Client: How does a binder grip a site where greasy side chains lie among small polar groups that need partners once water is displaced? The target is a bacterial anti-anti-sigma factor, and the binder is a helical miniprotein of 91 residues.

Target: MSSITGKSIRDGIVIISTEGYFNKDLGEALKAVTDEEIKNGHKNFLINLENSKIVNSIGASILIEIIEDLQSMDGSLNFCNLAPIIAKTFKIMGLTKYCETFENEDAAIAKLA

Starting binder: NENLSERERRRMRRNALRMRIILELMKIYIKEAAERVEGNEELREEFGKMVENLMRLFKELVRAFIEGDEEEFMEILEEMEDKLVELLEIQ

Backbone model:
């Protein structure tokens, strides 16, 4: 089972927490949430992946789509609490060239805000 | 193809990206699983068959992409995604 488990705003950054397999369903759910918050005037996002231990190609491609959308409006999508496999996947895919990864939410906010 | 709509071109770019991503995921997951099955002959044999199946599916995925068969492409891609999770959970 995979889902969005939380959403909050800290210092102008929308923090979204996920749970489970980062597949098509979770990617689409995340895109829906980011699209809605963009309509609300937000453009800087932090995804907390503490409870998502694996990702697939469809989920990852949706993440890239969200990153591209946000970059086009001078916004950002960044990540924290990455499991080792996800960190390897992001690195191999070249995602780390377009976003930053952080140990936890506090570290991310301290640097991004 | 100049006759493709902008929507069709975006779909092709997304699917090309997905093919590239799943190829990279295969490399990562195969390496991780290979380490877990080392020293267990029965699991190594099962692992080998799973890798062979993934390689066959990837060849079919590329063919479906080239032929523009979106339905078949997505079916194969989703099957590969399921098989990769099975590979990660080998025990």
């Amino acid at each position: 089972m995979s889902s969005i488990t939380g959403k909050s705003i800290r210092d102008g950054i929308v923090i979204i927490s996920t749970e489970g397999y980062f597949n098509k369903d979770l990617g689409e759910a995340l895109k829906a949430v980011t699209d809605e918050e963009i309509k609300n005037g937000h453009k800087n996002f932090l995804i907390n992946l503490e409870n998502s231990k694996i990702v697939n190609s469809i989920g990852a491609s949706i993440l890239i789509e969200i990153i591209e959308d946000l970059q086009s409006m001078d916004g950002s999508l960044n990540f924290c609490n990455l499991a080792p496999i996800i960190a390897k996947t992001f690195k191999i895919m070249g995602l780390t060239k377009y976003c930053e990864t952080f140990e936890n939410e506090d570290a991310a906010i301290a640097k991004l805000a | 193809n100049e006759n493709l709509s902008e929507r069709e071109r975006r779909r092709m770019r997304r699917n090309a990206l997905r093919m590239r991503i799943i190829l990279e995921l295969m490399k990562i997951y195969i390496k991780e699983a290979a380490e877990r099955v080392e020293g267990n002959e029965e699991l190594r044999e099962e692992f080998g068959k799973m890798v062979e199946n993934l390689m066959r599916l990837f060849k079919e995925l590329v063919r479906a992409f080239i032929e523009g068969d979106e339905e078949e492409f997505m079916e194969i891609l989703e099957e590969m995604e399921d098989k990769l999770v099975e590979l990660l959970e080998i025990q």

Consultant: The site offers hydrophobic residues such as Ile58, Ile85, Ile92 and Met93, alongside polar Asn56, Ser57 and Ser61. The binder meets them with its first and third helices. Every structure and binding effect here is computed, not measured.

Client: Each mutant puts substitutions into the running best binder, initially the starting sequence. What does Glu81Ser do?

Consultant: It is predicted to weaken binding. Glu81, on the third helix, rests against the target's Asn56 and Ser57 and hydrogen bonds to both the backbone and side chain of Ser57. Serine keeps only the Asn56 contact, probably being too short to make those bonds. A new salt bridge from the binder's Glu78 to the target's Lys24 does not compensate.

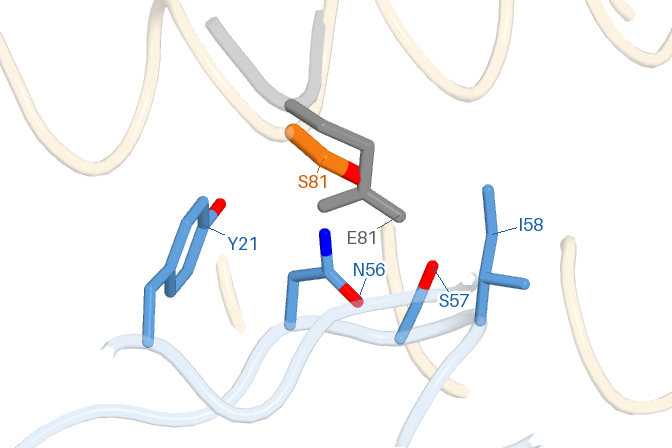
Glu81Ser near Asn56 and Ser57, with the old side chain gray, the new one orange and target residues blue. Each close-up shows one of several predicted models, with close polar atoms joined by dashes; the text goes by what most predictions agree on, which may be fewer bonds.

Client: And Arg14Gln/Arg18His/Glu32Asn/Val85Ile?

Consultant: The modelled interface deteriorates. On the first helix, Arg18 lies against the target's Ile58 and hydrogen bonds to Ser61, whereas histidine only grazes them. Asn32 gives up the salt bridge to the target's Lys88. Binder position 85 still touches the target's Tyr21, and position 14 has no lasting contact either way. The lost polar bonds may matter, but no substitution is isolated.

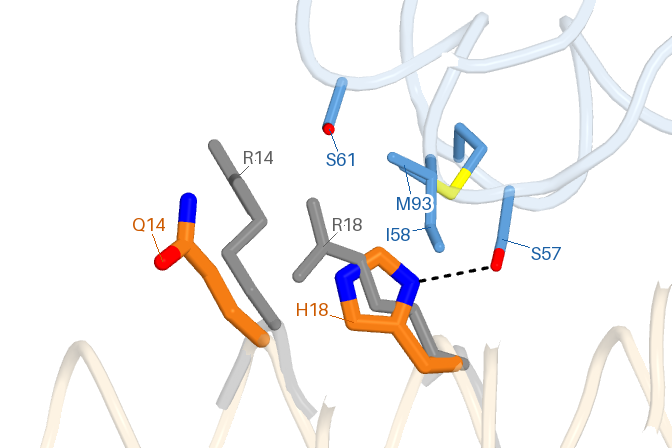
Arg18His and Arg14Gln near the target's Ser57, Ile58 and Ser61, with the old binder laid onto the new pose.

Client: What about Ile21Arg?

Consultant: That is predicted to be severely damaging. The binder's Ile21 nestles among the target's Ser57, Ala60, Ser61 and Met93. With arginine, no reliable bound arrangement emerges, plausibly because a long, charged side chain fits poorly into that snug, uncharged patch.

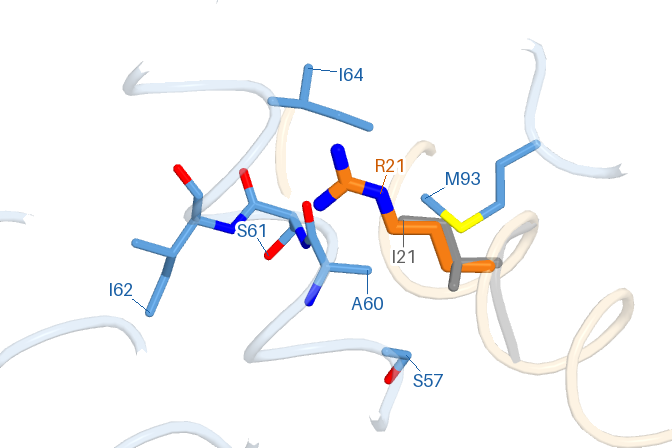
Ile21Arg laid onto the earlier pose, beside the target's Ser57, Ala60, Ser61 and Met93.

Client: How does Glu81Asn fare?

Consultant: It is predicted to be tolerated, with essentially no change, and is not kept. Asparagine preserves the Asn56 contact and the hydrogen bonds to the target's Ser57. Set beside serine, this suggests that reaching Ser57 with a hydrogen-bonding group matters more than carrying a negative charge.

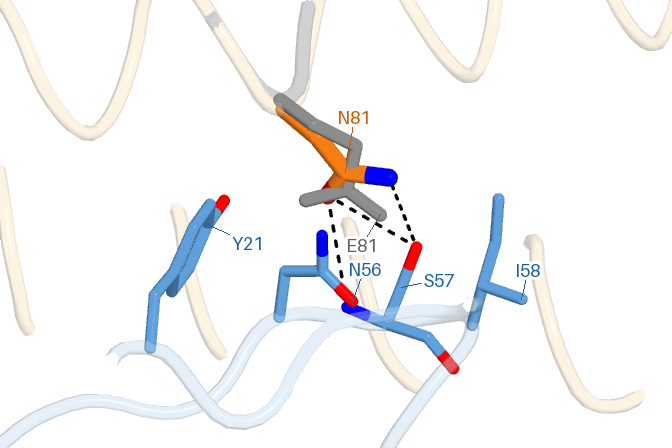
Glu81Asn beside the target's Asn56, Ser57 and Ile58.

Client: What happens with Arg18Leu/Leu77Asn?

Consultant: The modelled interaction gets weaker. Arg18 and the third helix's Leu77 both cover the target's Ile58. Leu18 still touches it, along with Ser57, but cannot hydrogen bond to Ser61, while polar Asn77 hardly reaches the target. Either loss could be responsible.

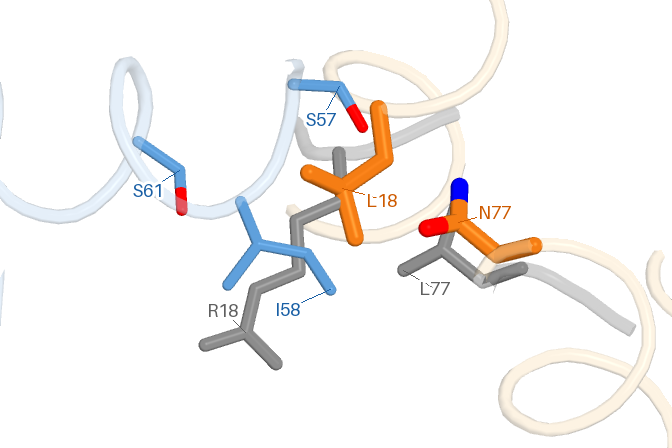
Arg18Leu and Leu77Asn around the target's Ser57, Ile58 and Ser61.

Client: And Leu25Lys/Glu78Arg?

Consultant: The pair is predicted to be very harmful, leaving the binder's placement uncertain. Leu25 sits mid-interface against the target's Asn56, Ser57 and Thr89, while Glu78 only brushes Ile58. Burying a lysine is the likelier problem, though the two effects cannot be separated.

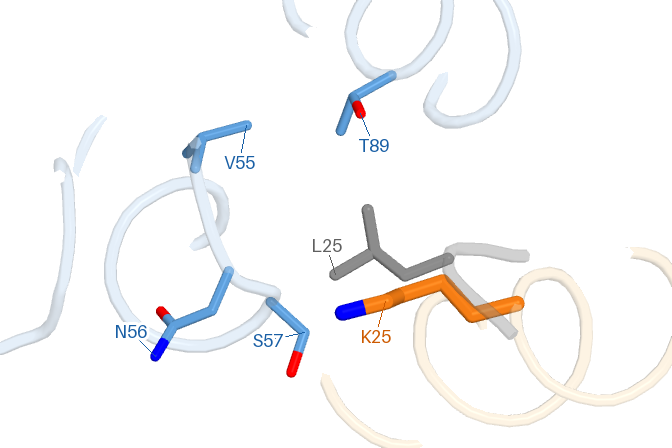
Leu25Lys near the target's Val55, Asn56, Ser57 and Thr89.

Client: What of Arg14Leu/Arg18Pro/Ile21Asn/Ile22Met, all on the first helix?

Consultant: Binding is predicted to weaken, and the complex has no trustworthy geometry. Binder positions 14 and 22 offer little contact to begin with. Proline, however, removes Arg18's bond to the target's Ser61 and tends to disrupt helices, while asparagine puts a polar group against Ala60 and Met93. Both are plausible causes.

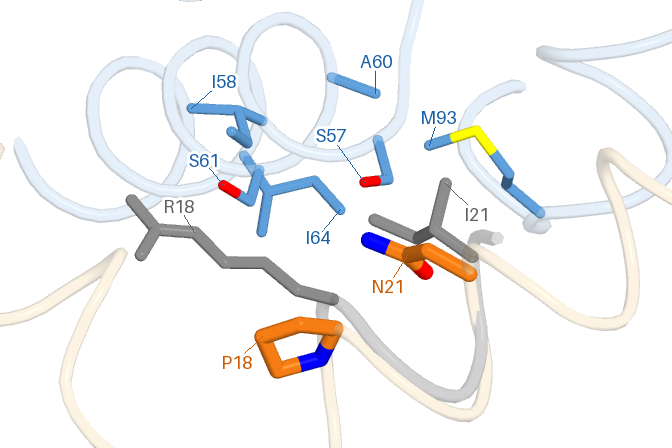
Ile21Asn and Arg18Pro laid onto the earlier pose, near the target's Ile58, Ala60, Ser61 and Met93.

Client: And Arg18Glu/Ile21Ala/Tyr29Phe/Glu81His?

Consultant: The modelled interface deteriorates sharply, with no dependable docking. The binder's charge reverses at 18, Ile21 shrinks, and a ring replaces the carboxylate facing the target's Ser57. Phenylalanine also lacks the hydroxyl with which Tyr29 presumably bonds to the backbone of the target's Val55. Blame cannot be apportioned.

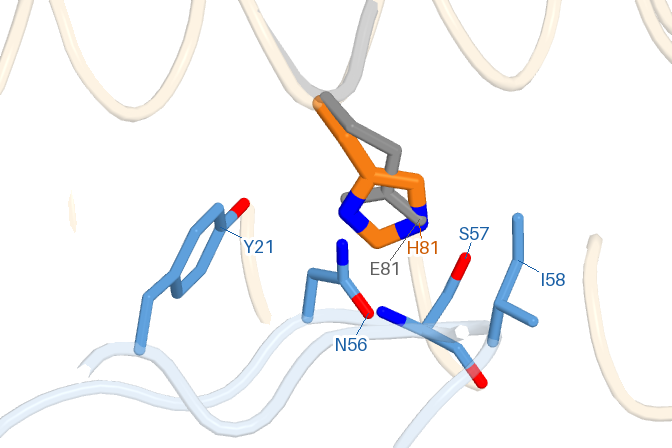
Glu81His laid onto the earlier pose, beside the target's Asn56 and Ser57.

Client: What does Ile28Val/Phe65Leu do?

Consultant: The modelled interaction gets stronger, and this becomes the running best. Ile28 touches the target's Lys88, Thr89 and Ile92; the smaller valine keeps Ile92 and trades the others for the target's Ile85. Position 65, on the second helix, has no steady contact before or after. Valine may seat better, or leucine may adjust the binder's own packing; the contacts do not settle it.

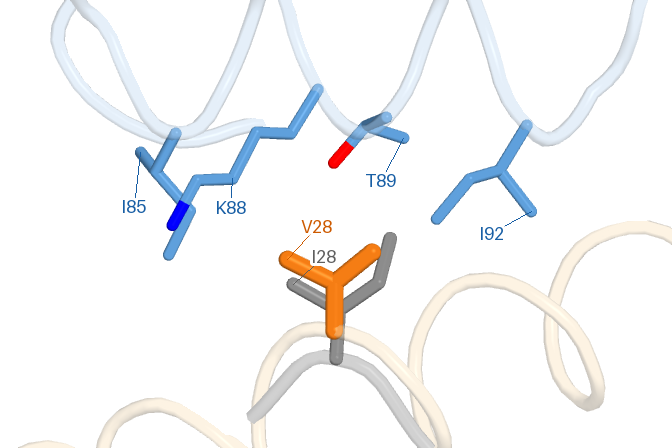
Ile28Val among the target's Ile85, Lys88, Thr89 and Ile92.

Client: On that background, what about Ile22Ala/Leu25Phe/Tyr29Met/Glu81Arg?

Consultant: It is predicted to weaken binding greatly, and no clear binding mode survives. Ile22, Leu25 and Glu81 all meet the target's Ser57, so its surroundings shrink on one side and swell on others. Methionine also cannot be expected to replace Tyr29's bond to the target's Val55.

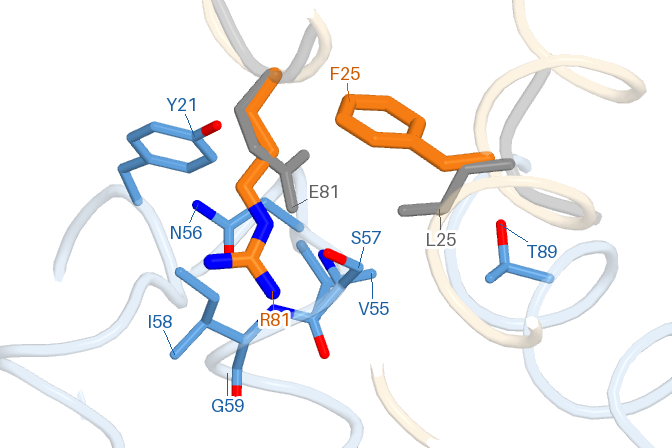
Glu81Arg and Leu25Phe laid onto the earlier pose, near the target's Asn56, Ser57 and Thr89.

Client: And Glu81Lys alone?

Consultant: The prediction is that it is highly damaging, with the binder's position unresolved. Glutamate can accept hydrogen bonds from the target's Ser57, where a helix begins and backbone NH groups are typically exposed. Lysine's charged tip only donates, which probably makes it a poor partner.

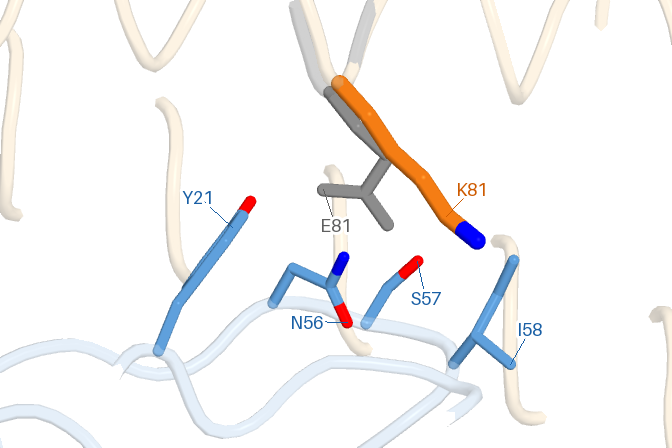
Glu81Lys laid onto the earlier pose, by the target's Asn56, Ser57 and Ile58.

Client: How about Tyr29Asp/Val85Ser?

Consultant: The modelled interaction gets much weaker, and no convincing complex forms. The binder's Tyr29 leans on the target's Ile85 besides bonding to Val55, and the binder's Val85 leans on the target's Tyr21. Small polar replacements probably leave these greasy surfaces poorly covered.

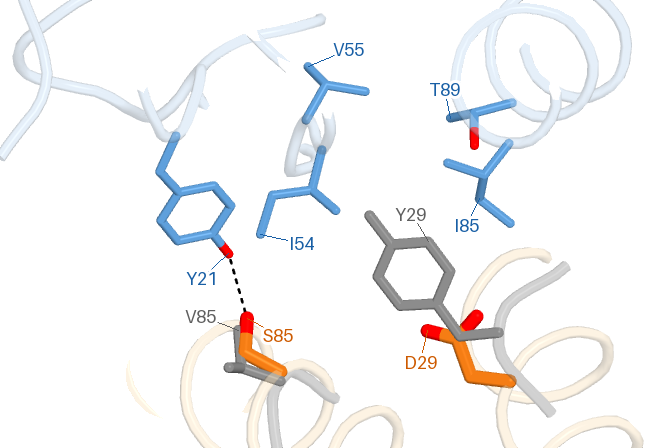
Tyr29Asp and Val85Ser near the target's Tyr21, Ile54, Val55 and Ile85.

Client: And Leu17Asn/Arg18Tyr/Ile22Asn/Glu81Tyr?

Consultant: Together they are predicted to be very harmful, and the docking is again unreliable. Asparagines replace Leu17, which touches the target's Ser61 and Ile64, and Ile22, which touches Ser57. Bulky rings replace both Arg18 and Glu81, the hydrogen-bonding partners of Ser61 and Ser57. This does not convict any one substitution.

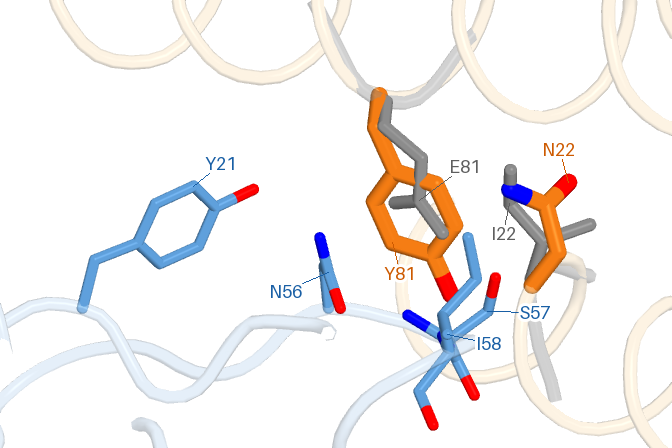
Glu81Tyr and Ile22Asn laid onto the earlier pose, around the target's Asn56, Ser57 and Ile58.

Client: What does Leu25Thr do?

Consultant: The modelled interface deteriorates markedly. Leucine spans the target's Asn56, Ser57 and Thr89, whereas threonine holds no lasting contact. Although those neighbours are polar, the position appears to need leucine's nonpolar reach and shape.

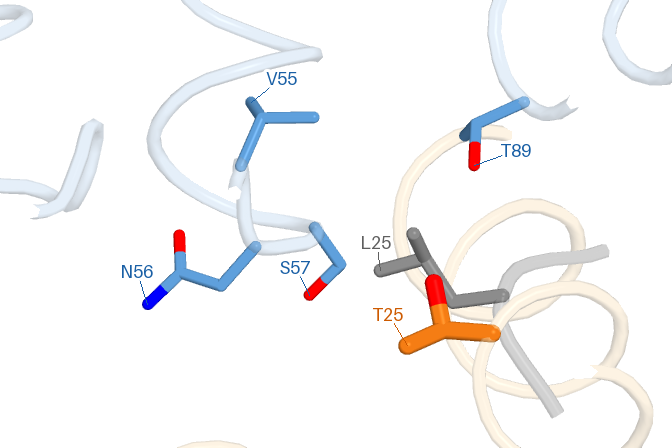
Leu25Thr near the target's Val55, Asn56, Ser57 and Thr89.

Client: And Glu81Arg by itself?

Consultant: It is predicted to weaken binding drastically, leaving no credible bound structure. Like lysine, arginine is long, positive and unable to accept hydrogen bonds from the target's Ser57. It could by itself account for the earlier combination containing it, so that mutant says little about its other substitutions.

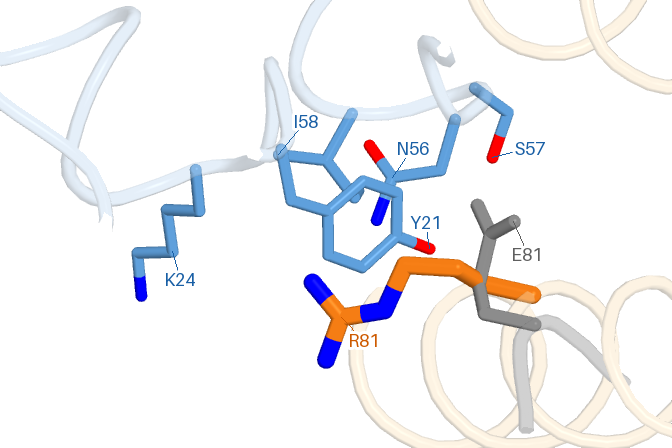
Glu81Arg near the target's Tyr21, Lys24, Asn56 and Ser57.

Client: What about Glu24Val?

Consultant: The modelled interface improves greatly, making this the running best. The binder's Glu24 touches only the target's Ile92; valine reaches Thr89 and Met93 as well. Replacing a charge with a compact hydrocarbon likely suits this largely hydrophobic patch. Elsewhere, Glu81 gains a hydrogen bond to the backbone of the target's Ile58.

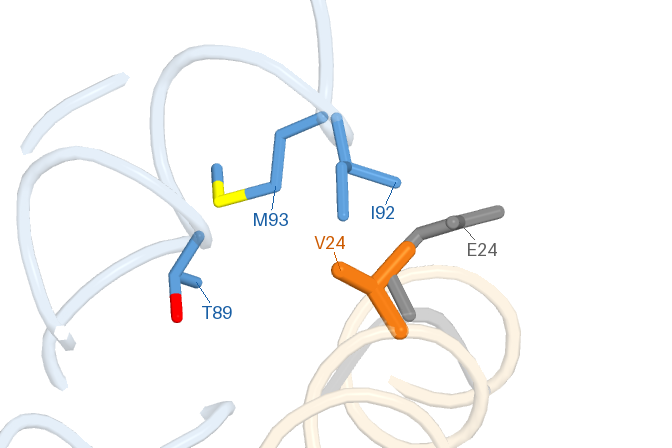
Glu24Val against the target's Thr89, Ile92 and Met93.

Client: And Val28Phe?

Consultant: That is predicted to be strongly damaging. Both side chains touch the target's Ile85, but with phenylalanine the binder's Leu17, Arg18 and Val24 lose their packing against Ser61, Ile58 and Thr89, respectively. The larger ring may prop the first helix away from the target.

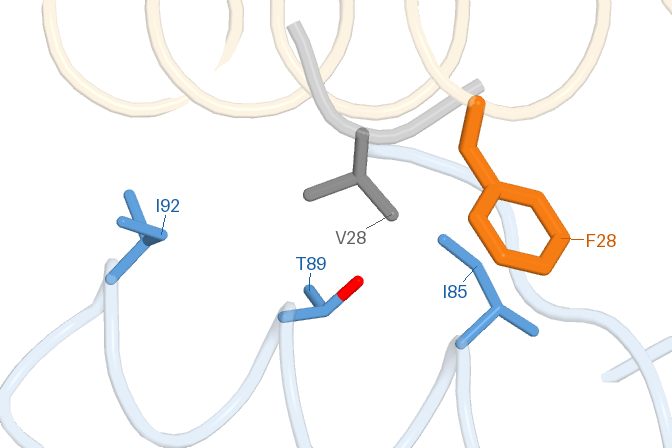
Val28Phe beside the target's Ile85, Thr89 and Ile92.

Client: What happens with Glu2Pro/Arg14Lys/Arg18Tyr/Glu81Asp?

Consultant: The set is predicted to be advantageous and is kept. Tyr18 lies against the target's Ile58 and Ser61, without arginine's hydrogen bond. Asp81 retains the bonds to Ser57 but drops the one to Ile58. The binder's Tyr29 gains contact with the target's Ile54, while Glu32 loses its salt bridge to Lys88. Pro2, in a loop, and Lys14 make no steady contact, like their predecessors. Extra packing may outweigh the lost polar bonds, but no single substitution can claim the credit.

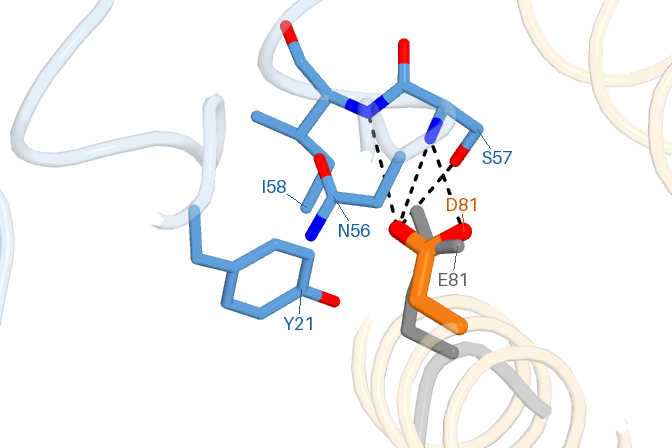
Glu81Asp beside the target's Tyr21, Asn56, Ser57 and Ile58.

Client: Which design is best overall?

Consultant: That last one, carrying Glu2Pro/Arg14Lys/Arg18Tyr/Glu24Val/Ile28Val/Phe65Leu/Glu81Asp. It is predicted to bind far more strongly than the start, with a confidently modelled interface.

Final binder: NPNLSERERRRMRKNALYMRIILVLMKVYIKEAAERVEGNEELREEFGKMVENLMRLFKELVRALIEGDEEEFMEILEEMDDKLVELLEIQ

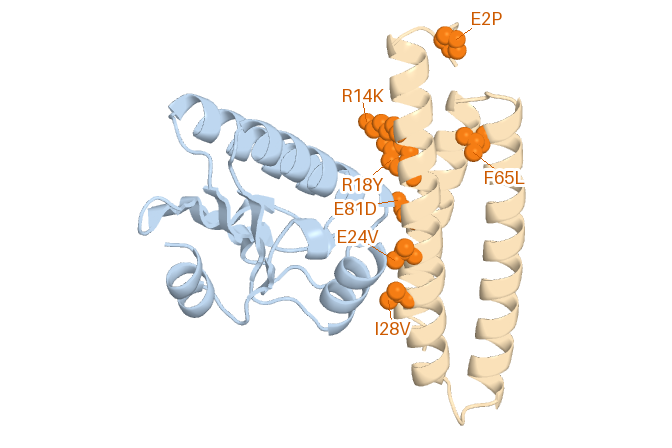
The final complex, with the target pale blue, the binder pale orange and side chains that differ from the start as orange spheres.

Client: So what does this target want from a binder?

Consultant: The predictions favor a well-fitted hydrophobic stripe along the first helix: Ile21 against the target's Ala60 and Met93, Val24 against Ile92 and Met93, Leu25 against Asn56 and Ser57, and a compact Val28 against Ile85. They also favor a hydrogen-bond acceptor at binder position 81 that reaches the target's Ser57, whether glutamate, aspartate or neutral asparagine.

Around that core, the best design has Leu17 on the target's Ile64, Tyr18 and Leu77 on Ile58, Tyr29 bonded to the Val55 backbone, and Val85 on Tyr21 and Ile54, though none of these is tested singly. The predictions argue against arginine at binder position 21, glutamate at 24, threonine at 25, phenylalanine at 28, and serine or a positive charge at 81.